A binder for this site on small ribosomal subunit protein eS1 has to cover a surface where many lysines and arginines lie among exposed aliphatic and aromatic side chains. Charged, nonpolar and backbone groups must all be accommodated within one interface. Binding has not been measured, and every structure and outcome described here comes from computational prediction.

Target sequence: MAVGKNKGVSKGGKKGSKKKVVDPFTRKDWYDVKAPNMFKNRQVGKTLVNRTQGTKIASDGLKGRVFEVSLADLQNEPDAERSFRKFKLVAESVNGRDVLTNFHGMALTTDKLRSMVKKWQTLIECSVDVKTTDGFMLRVFCIGFTIKDSMSQRKTCYAQHSQIKNIRAKMTAIIKREITSTDLKGVVEKLLPDSIAKDIEKACQVVYPLHDVYIRKVKVLKKPRFDLSSLMELHGDGGGKAAEVSTGAASGVVVDRPEGYEPPVQASV

Starting binder sequence: GNEDWDEEDREEHRELLMMQLEMKFEELFELLQELREAIDNGDDPEEIMDIIEMIIETIEEIIDILERF

Modelled complex:
């Protein structure tokens, strides 16, 4: 008799109610994740957060979340070139049920990067730390590969060390020129068509012809002081509801998934 | 250098360098086989020198890759 009695019985028939076990899903709300207005598809997805209770504010649980979305999904253009470029968007503010994001980074997929590394060519890369006019500090990685002259009978198309140094200098100079002259929005607008990489490819032809020239990664190292007015300008020109396209978004892939993230509506069926 | 990069970026950099290095060793061994065949077949000295020049270039590529680790 001793075992069951000590296990199952609290002393005293306290009439107090037990604390109810709270189902976490009954206390959570869905918020819509919105991209800035330089992107055509501004519906990134939905994310789940604990409802505001006492001192725990729902917006504090959303801020700082990072969402990774392909450029194909952000532009509603499902071509191969846009599918291997992934953008990171960070939640910076909440407006009603909308999570307002800003640019946090961009990278090529690992599969695309690996597919470009081939025999008989020189891989040339650089990284550049640059500051935008509105105070963002970015680290920009550029990659390019030598191309074989179709008239050459040699297997190899290696650049000499002096040519590699010259190409890296041109990469660095062009990246600095293009980014220091604009704000973050302007940088993102240049990343959409990858115009900086195209300029690099053209400029390097006189040194050694290149192909597969890309800005392979952009990272935000430092942000200026948060400015809600600037963020709202990135989101507010859409007339509130004009940027909320109800469907037709391409599928998104989430890499840094916060709790409760739901990708945008998938277009591929 | 790369000392202020985060761990993810350093690991990506090492993986890219290792991938290049593996390819350059495969290229080097392929060229060494071609050199042996060219000598055995009695190919023109100019063609043999061309292969030797490509071998030297490949070794220079390997050294450059190793210096970036």

The binder has 69 residues, so every residue numbered above 100 belongs to the target. Its N-terminal loop and the start of helix 1 meet the target strands bearing R139, F141, K217 and K219. Helix 1 continues past L113, V117 and L123 to the loop around W120, while helix 2 faces R154, T156 and Y158. Each design is made from and compared with the working design, the best so far, which is initially the starting sequence.

Predicted binding to the target after E15->D and E30->Q is about unchanged. Both edits lie in helix 1. The shorter D15 loses the salt bridge to R114 and only grazes it, while neutral Q30 gives up salt bridges to K119 and K155 but stays against W120. These ion pairs appear dispensable here. Neither edit is kept.

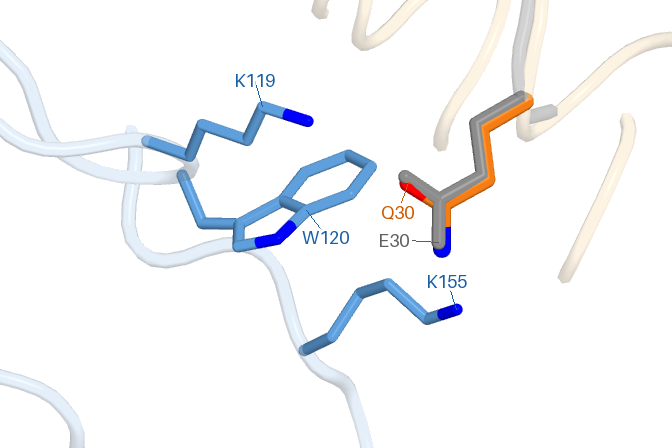
E30->Q near target K119, W120 and K155, with the old side chain in gray, the new one in orange and target residues in blue. The close-ups each come from a single predicted structure, whose polar contacts are dashed; the text goes by what most predictions agree on, which may be fewer bonds.

The E57->K variant shows poorer predicted binding. In helix 2, E57 pairs with R154 and hydrogen-bonds to T156. Lysine retains only the contact with Y158 and brings a positive charge close to R154, which also loses contact with binder M54. Replacing attraction with repulsion probably explains the decline, and E57 stays.

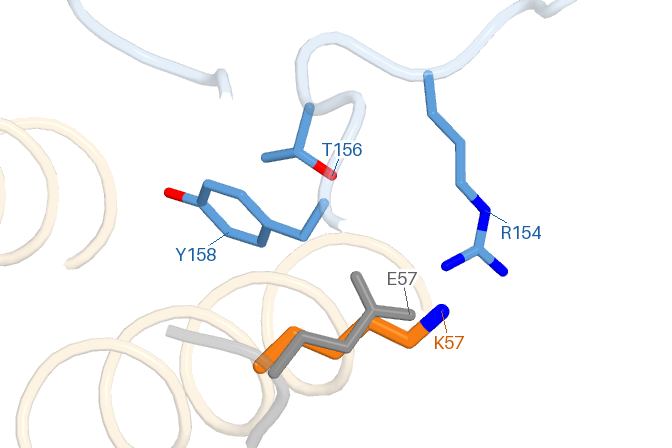
E57->K beside target R154, T156 and Y158.

The D9->E variant is expected to leave the binder about as able to bind the target. Early in helix 1, D9 forms salt bridges with K217 and K219. The longer glutamate keeps K219, exchanges K217 for R139 and reaches F141, while binder E12 loses its pairing with R216. The exchange seems roughly even and is not adopted.

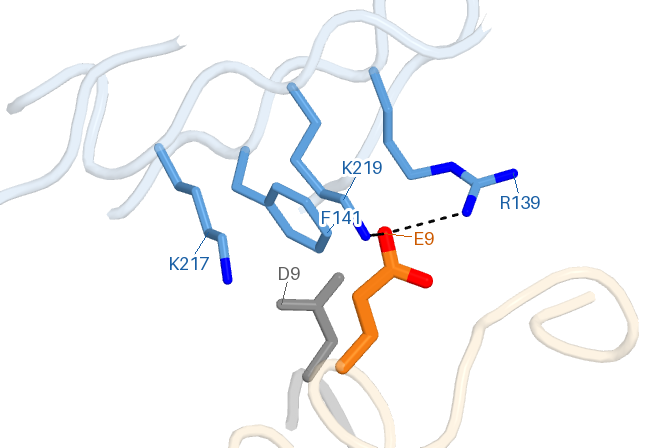
D9->E among target R139, F141, K217 and K219.

After D9->E together with L31->F, modelled binding is essentially unchanged. E9 makes the same exchange of partners. In helix 1, the larger F31 extends beyond W120 to K155 and T156, but helix 2 loses the D50 salt bridge to R154 and the hydrogen bonds from E57 to T156 and T58 to Y158. These losses may offset the added packing. The working design stands.

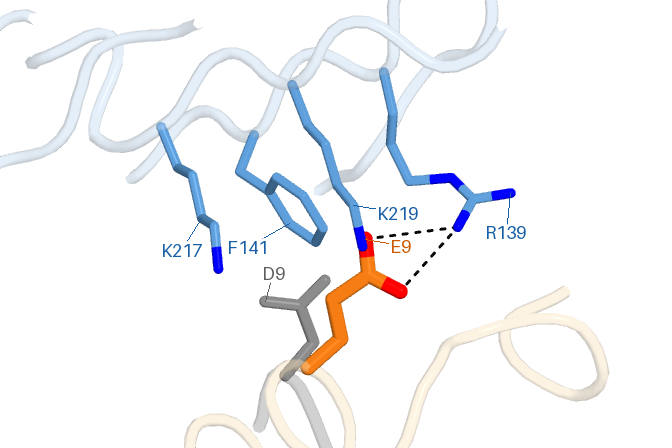
D9->E, from the paired edit, with target R139, F141, K217 and K219.

The variant with D6->V and E30->D shows weaker computed binding. Valine in the N-terminal loop gives up the salt bridge to K219 and finds no lasting partner. D30 still pairs with K119 but no longer reaches K155 or W120. Either the lost loop charge or the shortened reach at position 30 could be responsible, and both edits are dropped.

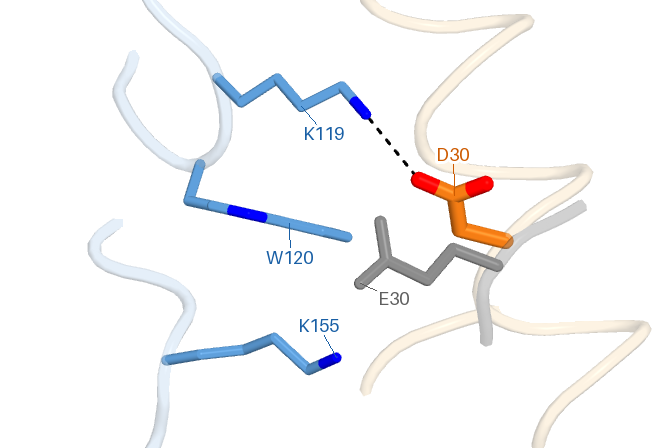
E30->D near target K119, W120 and K155.

The D9->G variant is predicted to leave the binder far less able to bind the target. Without a side chain, position 9 loses both K217 and K219. Binder W5 also comes away from R139, although M54 gains contact with K155. The large decline suggests that the carboxylate anchors this end of the interface, and glycine may also loosen the helix. D9 is retained.

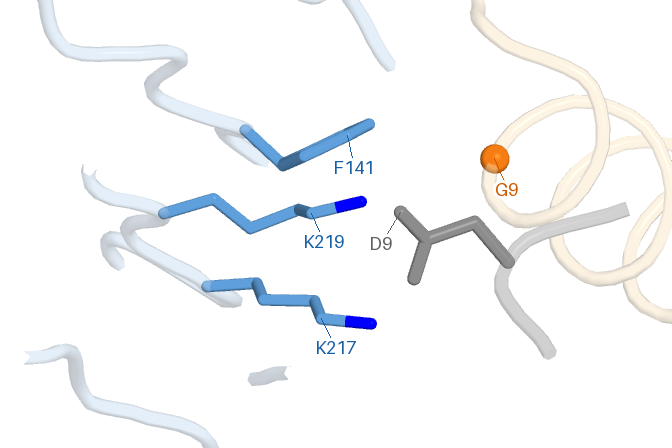
D9->G with target F141, K217 and K219.

Binding after L16->M and E26->S, both in helix 1, is predicted to stay about the same. Methionine touches L113 but not L123, and serine replaces the salt bridge to K119 with a hydrogen bond. Binder E15 also loses its pairing with R114. The middle of this helix seems to allow some variation, but neither edit is carried forward.

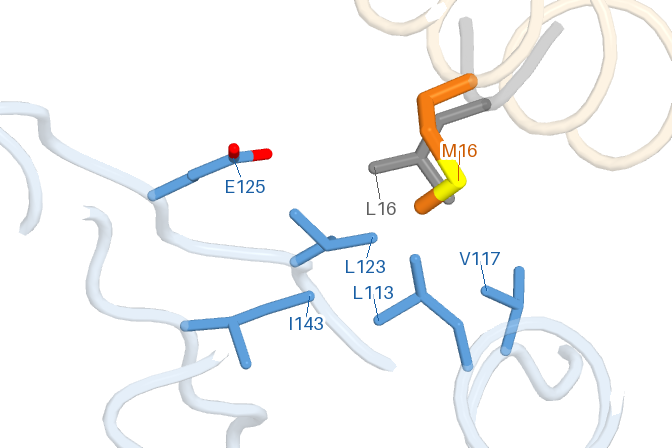
L16->M among target L113, V117, L123, E125 and I143.

The L31->V variant shows little change in predicted binding. The smaller valine rests against W120 as leucine does. Taken with the earlier phenylalanine, this suggests that nonpolar side chains of several sizes can serve here. The working design keeps leucine.

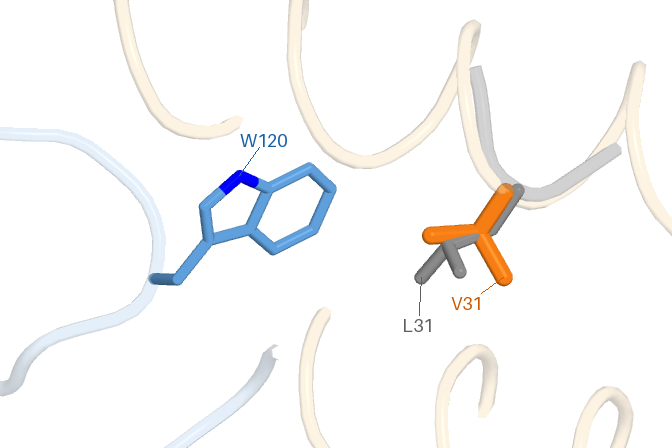
L31->V beside target W120.

The E61->Q variant is expected to leave the binder better able to bind the target. This helix 2 residue keeps its hydrogen bond to T122 and its packing against T122 and Y158, and adds a hydrogen bond to the A159 backbone. Unlike a carboxylate, an amide can donate to a backbone carbonyl, which plausibly explains the gain despite the loss of the bond from E57 to T156. Q61 enters the working design.

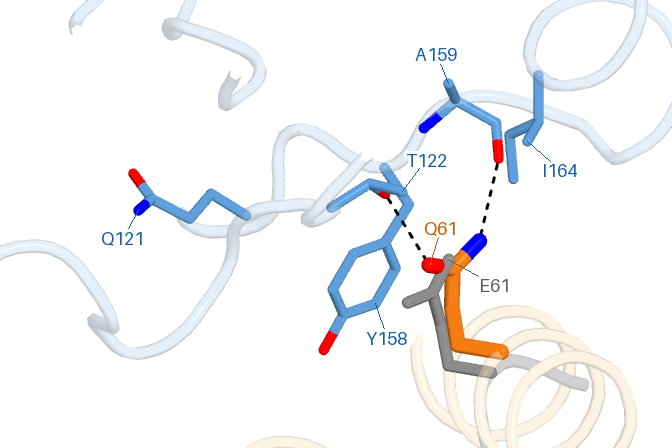
E61->Q with target Q121, T122, Y158, A159 and I164.

Computed binding after E34->D and Q61->Y is reduced. D34 in helix 1 preserves the salt bridge to K155, a residue that binder M54 now touches. Y61 lies against T122 and Y158 but trades the hydrogen bonds to T122 and A159 for one to the L123 backbone. The contacts point toward position 61, though the pair does not isolate it. Both edits are set aside.

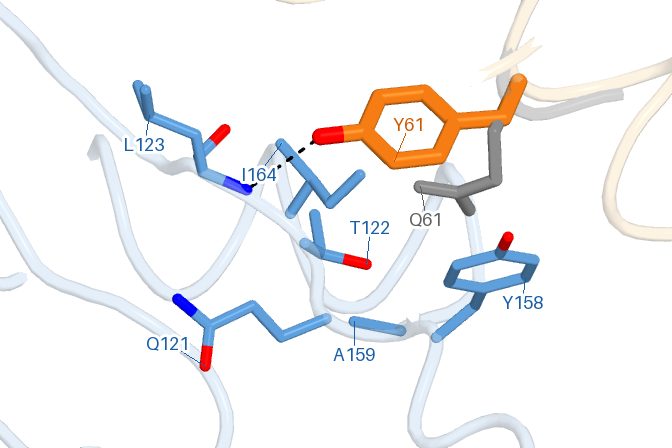
Q61->Y with target Q121, T122, L123, Y158, A159 and I164.

The R68->E variant shows about the same modelled binding. At the end of helix 2, it converts a close approach between positive charges into a salt bridge with R168, while binder H13 loses a hydrogen bond to E125. That loss may cancel the benefit, or an ion pair so near the terminus may contribute little. R68 remains.

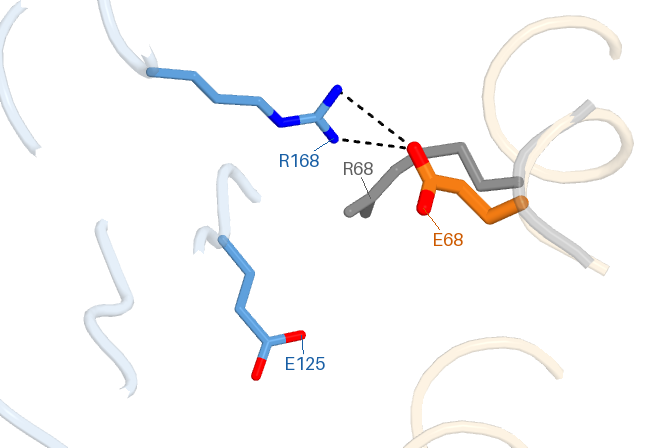
R68->E near target E125 and R168.

The E34->W variant is predicted to leave the binder roughly as able to bind the target. Tryptophan lies against K155 in place of the salt bridge, binder M54 also meets that lysine, and D50 loses its pairing with R154. Nonpolar contact with the lysine chain may substitute for charge pairing. The edit is not kept.

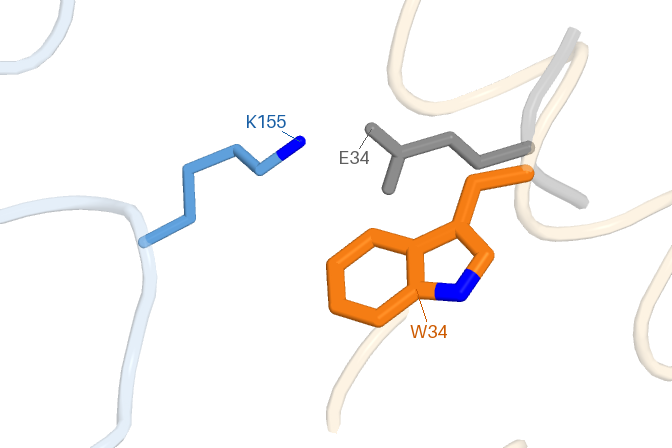
E34->W beside target K155.

Predicted binding after E30->L and M54->Q is about unchanged. Leucine retains W120 without the K119 salt bridge. In helix 2, Q54 preserves contact with R154 and T156 and adds hydrogen bonds to the T156 side chain and the K155 and T156 backbone. Elsewhere, W5 gains S127, E26 replaces M23 against K119, and H13 loses its bond to E125. The contacts do not explain why the added bonds bring no net gain. Neither edit is adopted.

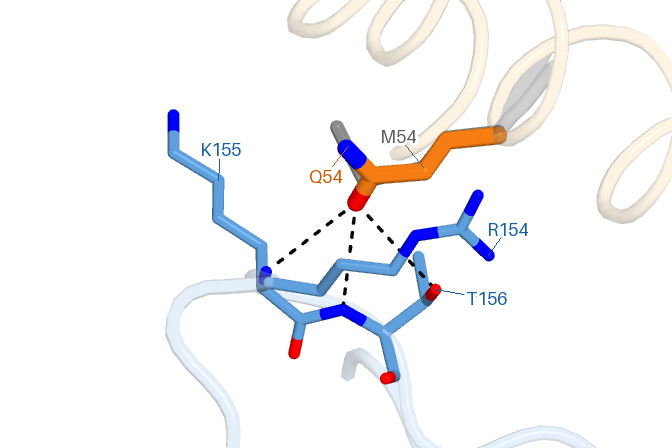
M54->Q with target R154, K155 and T156.

The variant with K24->Q and E53->H shows poorer predicted binding. K24 in helix 1 hydrogen-bonds to the Q121 backbone and lies along Y158, whereas glutamine holds neither. In helix 2, the mostly neutral histidine loses the salt bridge to R154 and scarcely meets it. Either loss could account for the decline, and K24 and E53 both stay.

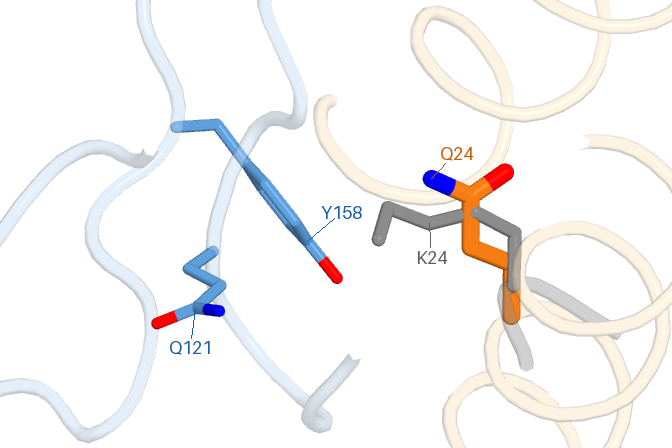
K24->Q near target Q121 and Y158.

Together, Q20->N and T58->N are expected to leave the binder better able to bind the target. N20 in helix 1 still touches L123, and N58 in helix 2 still contacts and hydrogen-bonds to Y158. The new contacts arise elsewhere: W5 meets S127, L16 reaches I143, and R68 bonds to the E125 backbone. A small adjustment in how the binder sits is a possible cause, but neither edit can be credited alone. Both join the working design.

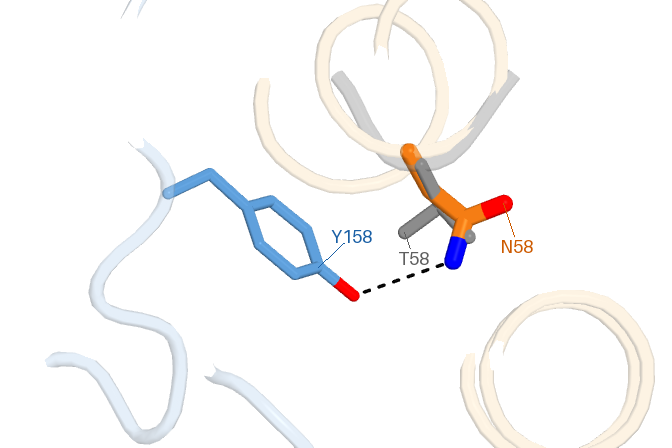
T58->N beside target Y158.

Modelled binding after E30->I is essentially unchanged. Isoleucine stays against W120 and loses the salt bridge to K119, which binder E26 takes up. Like glutamine and leucine, and unlike aspartate, it preserves the tryptophan contact, so packing may matter more than charge here. The working design keeps E30.

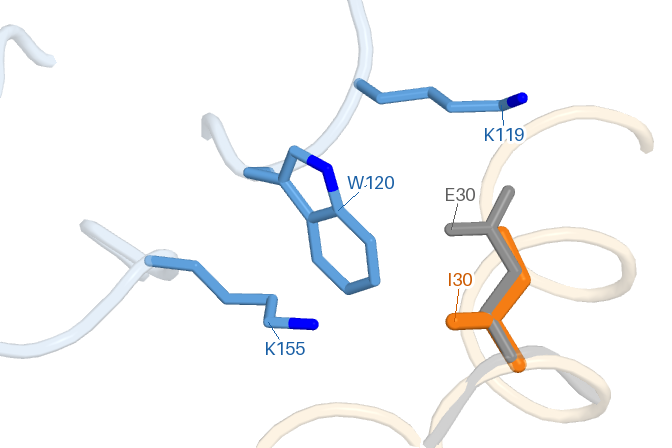
E30->I near target K119, W120 and K155.

The D9->N variant shows weaker computed binding. Asparagine leaves K217 and K219 for contact with R139 and F141. Binder D4 loses its salt bridge to R139 along with its proximity to the like-charged D129, and W5 leaves S127. Because asparagine is close to aspartate in size and glutamate is tolerated, negative charge appears to be what position 9 needs. The edit is dropped.

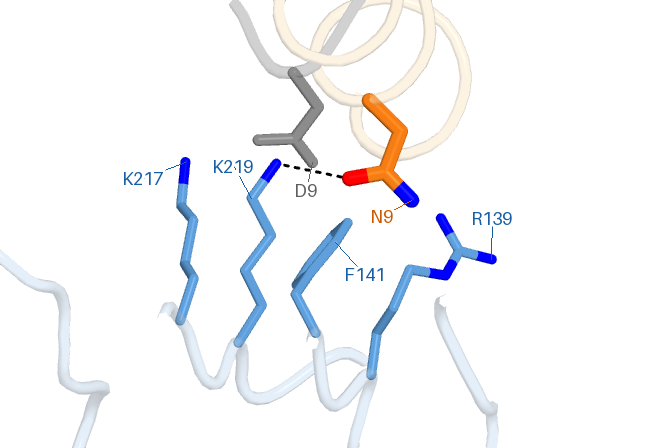
D9->N among target R139, F141, K217 and K219.

The variant with M54->Q and N58->T is predicted to leave the binder about as able to bind the target. Q54 keeps the packing of methionine and adds hydrogen bonds to T156 and the K155 backbone, while binder E34 settles against K155. The restored threonine engages Y158 as asparagine does. This hints that N58 is not essential to the earlier gain, although Q54 could mask a loss. Neither edit is carried forward.

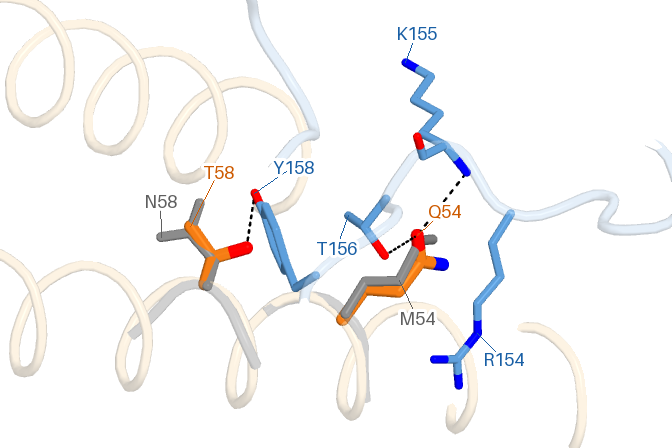
M54->Q and N58->T with target R154, K155, T156 and Y158.

The best design overall carries Q20->N, T58->N and E61->Q. It is predicted to bind better than the starting sequence, and its interface is modelled with confidence.

Final binder sequence: GNEDWDEEDREEHRELLMMNLEMKFEELFELLQELREAIDNGDDPEEIMDIIEMIIENIEQIIDILERF

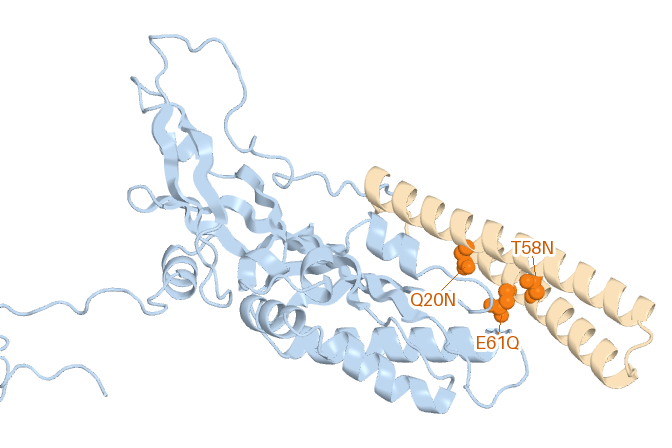
The final complex, with the target in pale blue, the binder in pale orange and the side chains from Q20->N, T58->N and E61->Q as orange spheres.

The predictions favor a binder with acidic groups at two basic patches and nonpolar contact between them. The clearest need is a carboxylate at binder position 9, facing the target's K217 and K219 region, where aspartate or glutamate serves. Glutamate at position 57 is favored opposite R154, with D50 and E53 alongside. Between these patches, L16, M19 and M23 cover the surface around L113, V117 and L123, and positions 30 and 31 accept varied side chains that reach W120. The predicted gains come from neutral amides: glutamine at position 61, within reach of the A159 backbone, and asparagines introduced together at positions 20 and 58.

The predictions disfavor removing the charge at position 9, especially with glycine, and placing lysine at position 57. On the weaker evidence of paired edits, they also favor keeping D6, K24 and E53 and avoiding aspartate at position 30 or tyrosine at position 61. Extra bulk at position 31 or 34, added hydrogen bonds at position 54 and a new salt bridge to R168 bring no clear predicted benefit.